# Nanobody mutations at the interface with a GIY-YIG domain protein

The target was a GIY-YIG domain-containing protein from the Patescibacteria group.

Target sequence: MPRILTWSSLQLLESSIIDNLPQEAGVYRLSYKSADGPYYVFYVGQADNIRERLTQHLNGINTNPCVTTYIKNLKCYFVYTLIAESNLRKDIERTNYDHFKPKCNVQMPAGNFIDINYN

Starting nanobody, numbered sequentially along the chain: QVQLVESGGGLVQAGGSLRLSCAASGRTYGVFTMGWFRQAPGKERDIVAAINLILGTTYYADSVKGRFTISRDNAKNTVYLQMNSLKPEDTAVYYCNASFDFGFSFSGSDSWGQGTQVTVSS

Folding the sequences together gives this model.
């Protein structure tokens, strides 16, 4: 049976929304909405402080050029789940990477596959 | 880092058609746009058509609008240029280019293919 995670609703990647996020550890996904289709995940990550990390992405700080290009040119969104334990965050990050195959994750995350829900 | 291989050129009668292909391999994660350029003898290399690989939006030079169609197959990392109603003035070496820019400037692009000759006889 999959590990049941509490994923947030889909949220617009903008400062007014990010500023209201908890300053807690978690795992997140960045996505965009195509003109003719659904939302596509282009980056997956984890952080000790999801508010700080998403603010960095929005402002192009410590963010790879691929992610910056999506954020500058497209309306982008995110989901997150709060996960205090570091090894579990790494496992969820790796599992998101394997599942979504996001364009902007240049390196494979270190964690192990675990069976999770995605929504 | 990105390798581009063009194919599909050749000799064709005026009014005829050709389909060019450009297959991309290697470090494609930073490539957002691809385009076709052409260079006739004694002339500069000019943009012909371009496509955004994420959105599917396209650009065409005025000289080819309505005759040429650029398309993509993301599963094969390949773009195509369908060239119809060819004219002798379309004769050139056609080059594929890949860019990290989201738009069609190609000012920062770093990858060119080897080129493929298109010759249109009258």
């Amino acid at each position: 049976m999959p590990r049941i995670l509490t994923w947030s609703s889909l949220q617009l990647l903008e400062s007014s929304i990010i500023d209201n996020l908890p300053q807690e550890a978690g795992v997140y996904r960045l996505s965009y909405k195509s003109a003719d289709g659904p939302y596509y995940v282009f980056y997956v990550g984890q952080a000790d402080n999801i508010r700080e990390r998403l603010t960095q992405h929005l402002n192009g700080i410590n963010t790879n050029p691929c992610v910056t290009t999506y954020i500058k040119n497209l309306k982008c969104y995110f989901v997150y789940t709060l996960i205090a334990e570091s090894n579990l965050r790494k496992d969820i990050e790796r599992t998101n990477y394997d599942h979504f195959k996001p364009k902007c994750n240049v390196q494979m995350p270190a964690g192990n596959f675990i069976d999770i829900n995605y929504n | 880092q990105v390798q581009l291989v063009e194919s599909g050129g050749g000799l064709v009668q005026a009014g005829g058609s050709l389909r060019l292909s450009c297959a991309a391999s290697g470090r494609t994660y930073g490539v957002f746009t691809m385009g076709w350029f052409r260079q006739a003898p004694g002339k500069e290399r000019d943009i012909v058509a371009a496509i955004n690989l994420i959105l599917g939006t396209t650009y065409y030079a005025d000289s080819v609008k309505g005759r040429f169609t650029i398309s993509r197959d993301n599963a094969k990392n390949t773009v195509y240029l369908q060239m119809n109603s060819l004219k002798p003035e379309d004769t050139a070496v056609y080059y594929c280019n890949a860019s990290f820019d989201f738009g069609f400037s190609f000012s920062g692009s770093d990858s060119w293919g080897q080129g493929t000759q298109v010759t249109v006889s009258s």

All structures and effects on binding were computed rather than measured.

## Nonpolar side chains across the binding loops

Grafting Y29F+F102H onto the starting nanobody greatly loosened its predicted grip on the target. Binder Y29, in CDR1, had rested against target V106 and made a backbone hydrogen bond to target K103, while binder F102, in CDR3, had covered target T69, N73 and L74. The mutations removed a hydroxyl from one ring and made the other more polar. The variant could not be placed reliably, and neither mutation could be blamed alone.

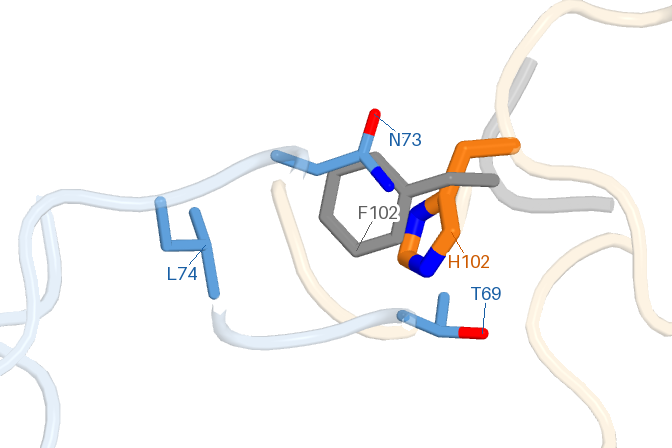
F102H overlaid on the earlier pose near target T69, N73 and L74, with the old side chain in gray, the new one in orange and target residues in blue. In every panel, a dashed line is a polar contact in that particular model; some don't hold up in repeat predictions, and the text doesn't count them.

When I54Y was made in the starting design, predicted recognition of the target deteriorated sharply. Binder I54, in CDR2, had fitted against target Y32, Y70 and K103, whereas the variant had no dependable binding mode. A large, rigid tyrosine may have been difficult to accommodate beside the target's own aromatic rings.

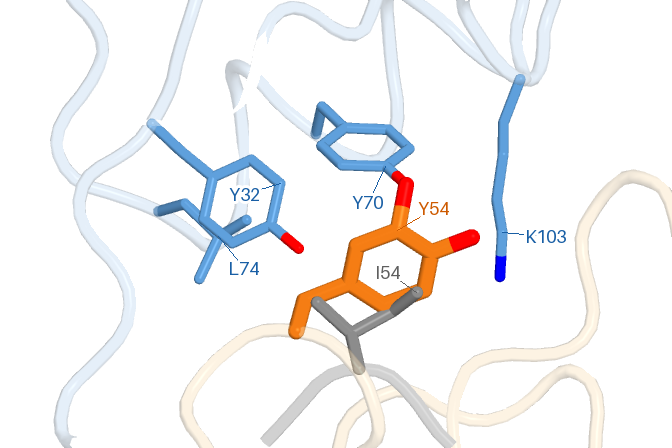
I54Y with target Y32, Y70, L74 and K103.

The predicted affinity of F32E+L55P fell far below that of the starting design. Binder F32, in CDR1, had lain against target C66, T69, Y70 and K103, and binder L55, in CDR2, against target L74. No convincing complex formed in their absence. Burying a glutamate could have been costly, and proline could have distorted CDR2, but the effects were not separated.

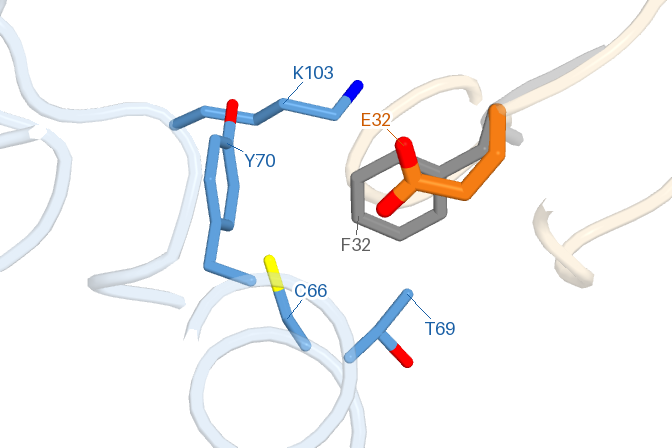
F32E overlaid on the earlier pose, with target C66, T69, Y70 and K103.

Adding V31Y+F102H to the starting design severely weakened its modelled hold. Binder V31, in CDR1, had made a backbone hydrogen bond to target K103. The variant enlarged this residue and again offered histidine to target T69, N73 and L74, and its placement was uncertain. The recurrence of F102H suggested, without proving, that a polar ring suited this patch poorly.

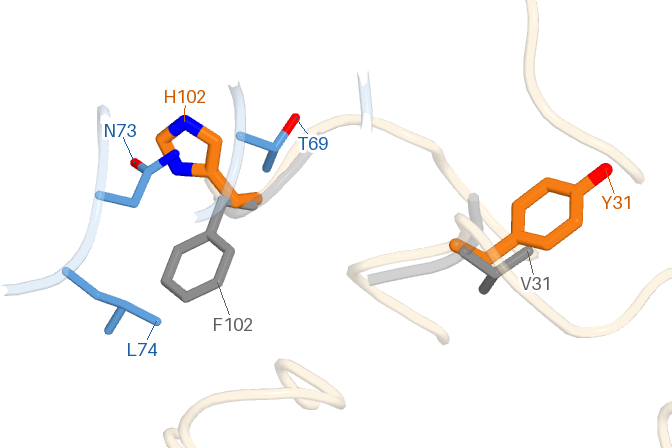
V31Y+F102H overlaid on the earlier pose, with target T69, N73 and L74.

## CDR3 and the aromatic residues of CDR1

With G103K made in the starting nanobody, predicted recognition improved, and this became the best design so far. Binder position 103, in CDR3 and distinct from target K103, made no persistent contact with the target as either glycine or lysine. Direct contacts therefore did not explain the gain, although replacing a flexible glycine might have steadied the loop beside binder F102.

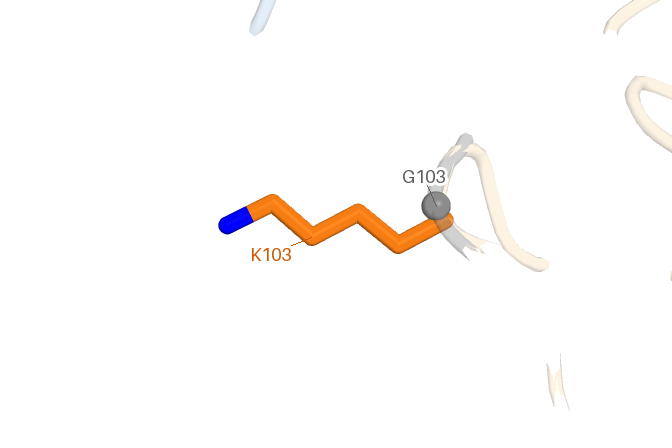
Binder G103K, with no target residue near enough to be drawn.

For Y29F+F102M, computed affinity declined steeply from that of the G103K design. In that design, binder Y29 had touched target C66 as well as V106 and kept its backbone bond to target K103. The variant found no reliable orientation. Methionine kept binder position 102 nonpolar but lacked a flat face to lay across target T69, N73 and L74, a possible cause that could not be separated from Y29F.

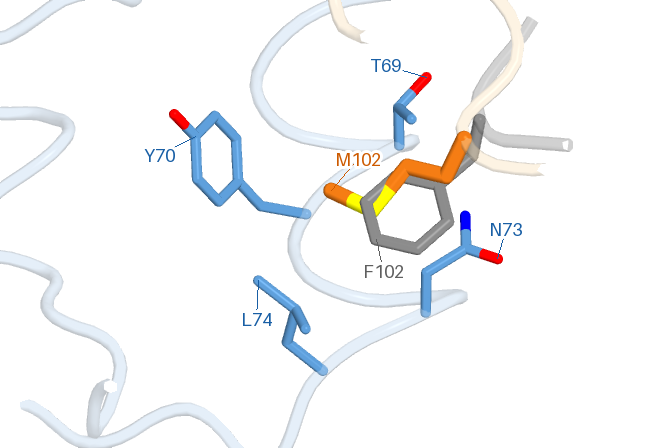
F102M with target T69, Y70, N73 and L74.

Grafting F32H onto the best design so far greatly loosened its predicted grip. The binder's phenyl ring had sat among target C66, T69, Y70 and K103, but no trustworthy arrangement emerged with histidine. Aromatic character alone appeared insufficient, perhaps because the smaller, polar ring was harder to bury.

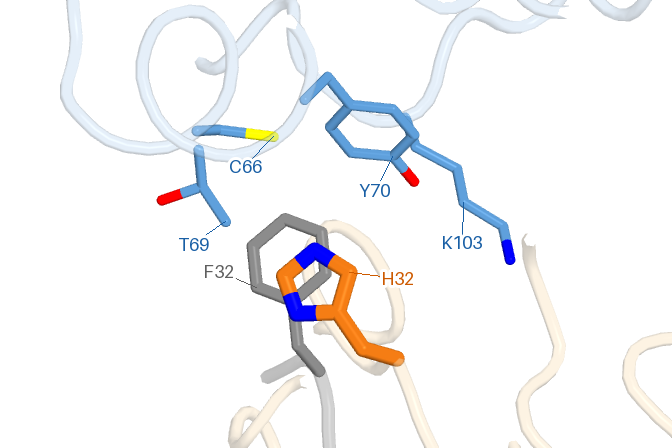
F32H with target C66, T69, Y70 and K103.

Once Y29N was added to the G103K design, modelled recognition improved, and both mutations were carried forward. Binder N29 kept the backbone hydrogen bond to target K103 but gave up the tyrosine's contacts with target C66 and V106. The ring was thus dispensable. A small polar residue may have suited the loop better, though the contacts did not explain the gain.

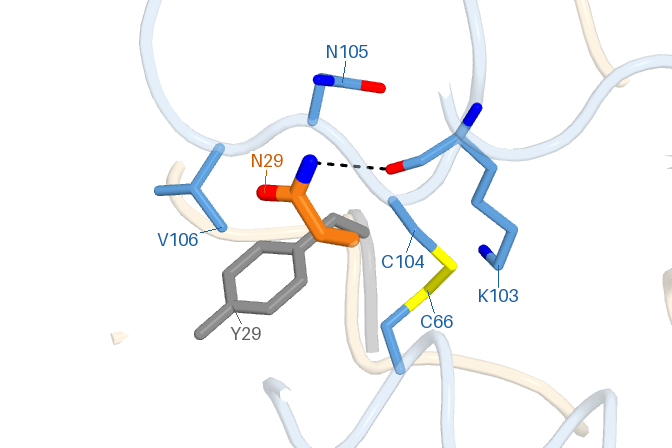
Y29N with target C66, K103, C104, N105 and V106.

The predicted affinity of F32I was far below that of the best design so far, now Y29N+G103K. The fit of binder F32 against target C66, T69, Y70 and K103 gave way to a poorly defined complex. Because isoleucine is also hydrophobic, this result and F32H together suggested that the site required both the shape and the nonpolar surface of phenylalanine.

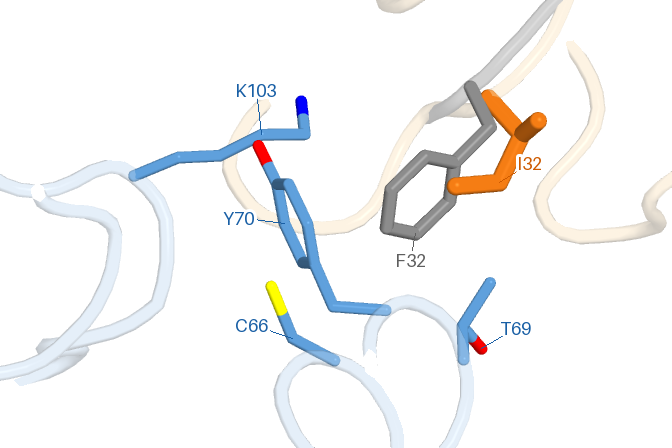
F32I overlaid on the earlier pose, with target C66, T69, Y70 and K103.

## The surface around target L74

Introducing L55W into the best design so far weakened its computed hold drastically. Binder L55 had only grazed target L74, yet the tryptophan variant could not be positioned with confidence. Light contact evidently did not guarantee spare room, and the bulky indole may have crowded the target or its own loop.

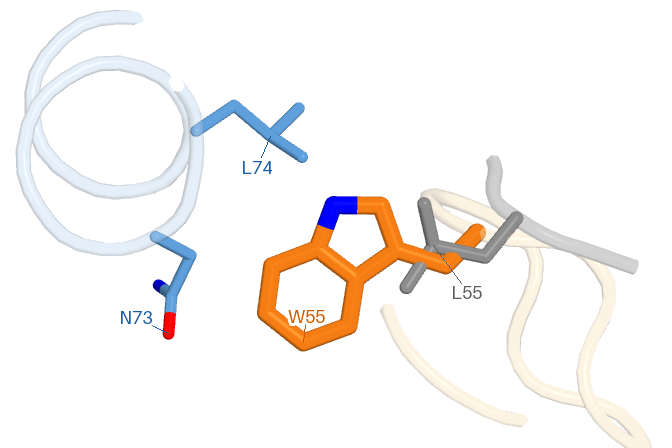
L55W overlaid on the earlier pose, with target N73 and L74.

When R27W+F102Y was made in the same background, predicted recognition deteriorated sharply. Binder R27, in CDR1, had brushed target V106, while binder F102 had remained against target T69, N73 and L74. The variant's placement was too uncertain to assign new contacts. Either the exchange of a charge for an indole or the added hydroxyl could have been responsible.

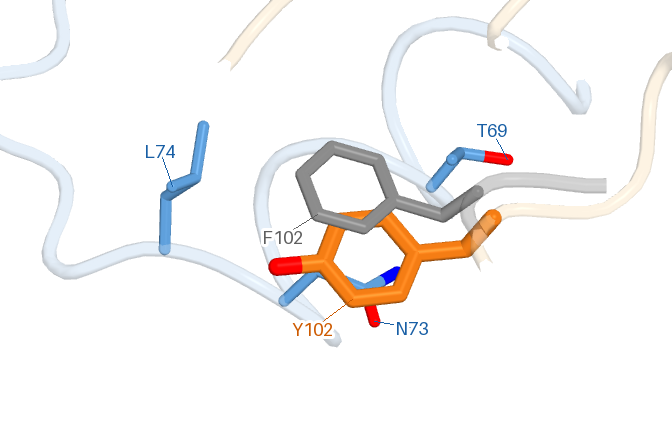
F102Y from the paired mutations, overlaid on the earlier pose with target T69, N73 and L74.

For F102Y alone, expected affinity also dropped far below that of the best design so far. The hydroxyl was sufficient to cost the model its defined fit at target T69, N73 and L74, possibly through crowding or burial without a hydrogen-bond partner. The effect of R27W remained unknown.

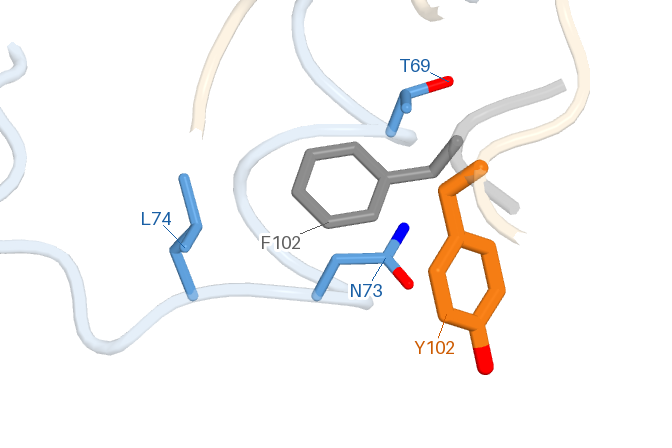
F102Y alone, overlaid on the earlier pose with target T69, N73 and L74.

Grafting F102L onto the best design so far left its predicted grip much looser. No credible binding geometry replaced the ring's contacts with target T69, N73 and L74. Leucine preserved hydrophobicity, so the results at this position pointed to a need for a broad, flat side chain without polar atoms.

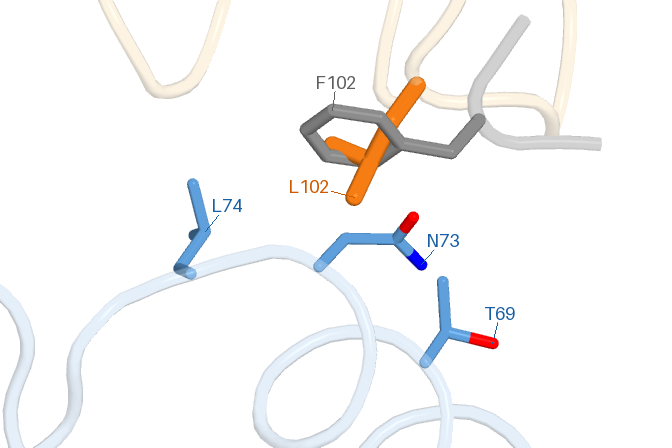
F102L with target T69, N73 and L74.

## CDR1 and CDR2 around target K103

With V31D added to Y29N+G103K, modelled recognition deteriorated greatly. Binder D31 retained the backbone hydrogen bond to target K103, and binder F100 gained contact with target P65. However, target K103 lost both its backbone bond with binder N29 and its contact with binder I54. The carboxylate may have disturbed the neighboring geometry, outweighing any attraction to the lysine.

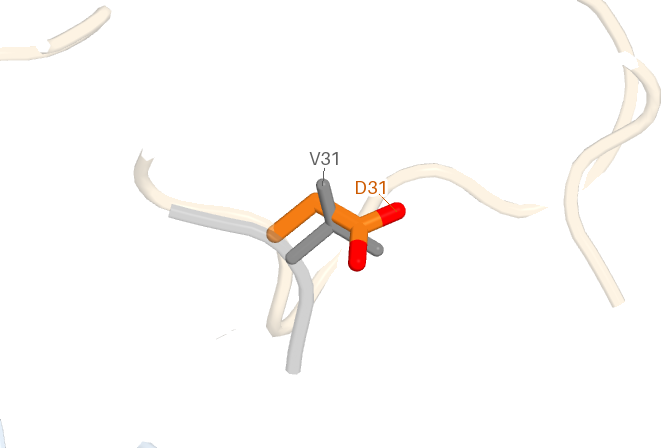
V31D, with no target residue near enough to be drawn.

The predicted affinity of G30D+I54V improved on that of Y29N+G103K, and both mutations were kept. Binder G30 had made no lasting target contact, whereas D30 lightly touched target P65 and C66. Binder V54 stayed against target Y32 and Y70 but no longer reached target K103. Aspartate may have restrained CDR1, or the smaller valine may have fitted more easily, but neither was tested alone.

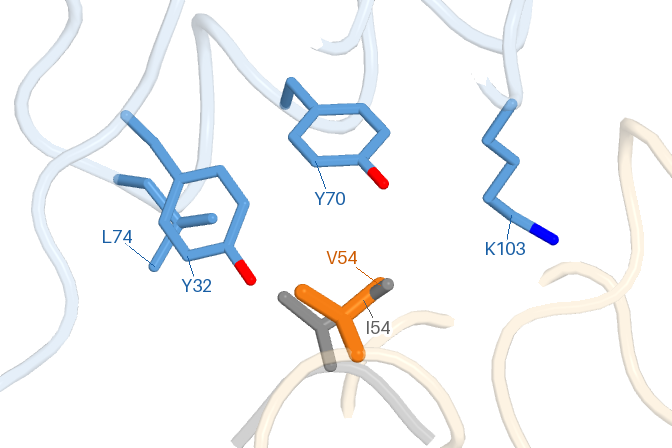
I54V with target Y32, Y70, L74 and K103.

## The interface as a whole

The best design overall carried Y29N+G30D+I54V+G103K. It was predicted to bind far better than the starting nanobody, with moderate confidence in the interface. In this model, binder N29 lay against target V106 and supplemented its backbone bond with a side-chain hydrogen bond to the backbone of target K103.

Final sequence: QVQLVESGGGLVQAGGSLRLSCAASGRTNDVFTMGWFRQAPGKERDIVAAINLVLGTTYYADSVKGRFTISRDNAKNTVYLQMNSLKPEDTAVYYCNASFDFKFSFSGSDSWGQGTQVTVSS

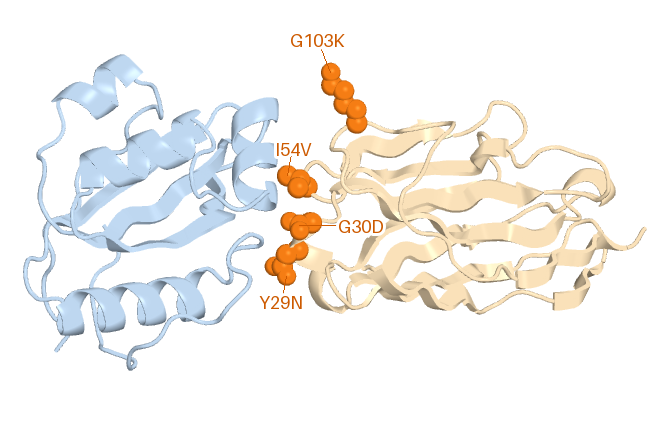
The final complex, with the target in pale blue, the binder in pale orange and the side chains of Y29N+G30D+I54V+G103K as orange spheres.

The predictions favored an interface carried by phenylalanines: binder F32 against target C66, T69, Y70 and K103, and binder F102 against target T69, N73 and L74. They also favored a compact aliphatic residue at binder position 54, facing target Y32 and Y70, and backbone hydrogen bonds to target K103 from asparagine at binder position 29 and valine at 31. Lysine was preferred to glycine at binder position 103, while aspartate at 30 was supported only in combination with V54. The changes to avoid in the binder were replacing either phenylalanine, even conservatively, placing a bulky aromatic residue at 54 or 55, and introducing aspartate at 31.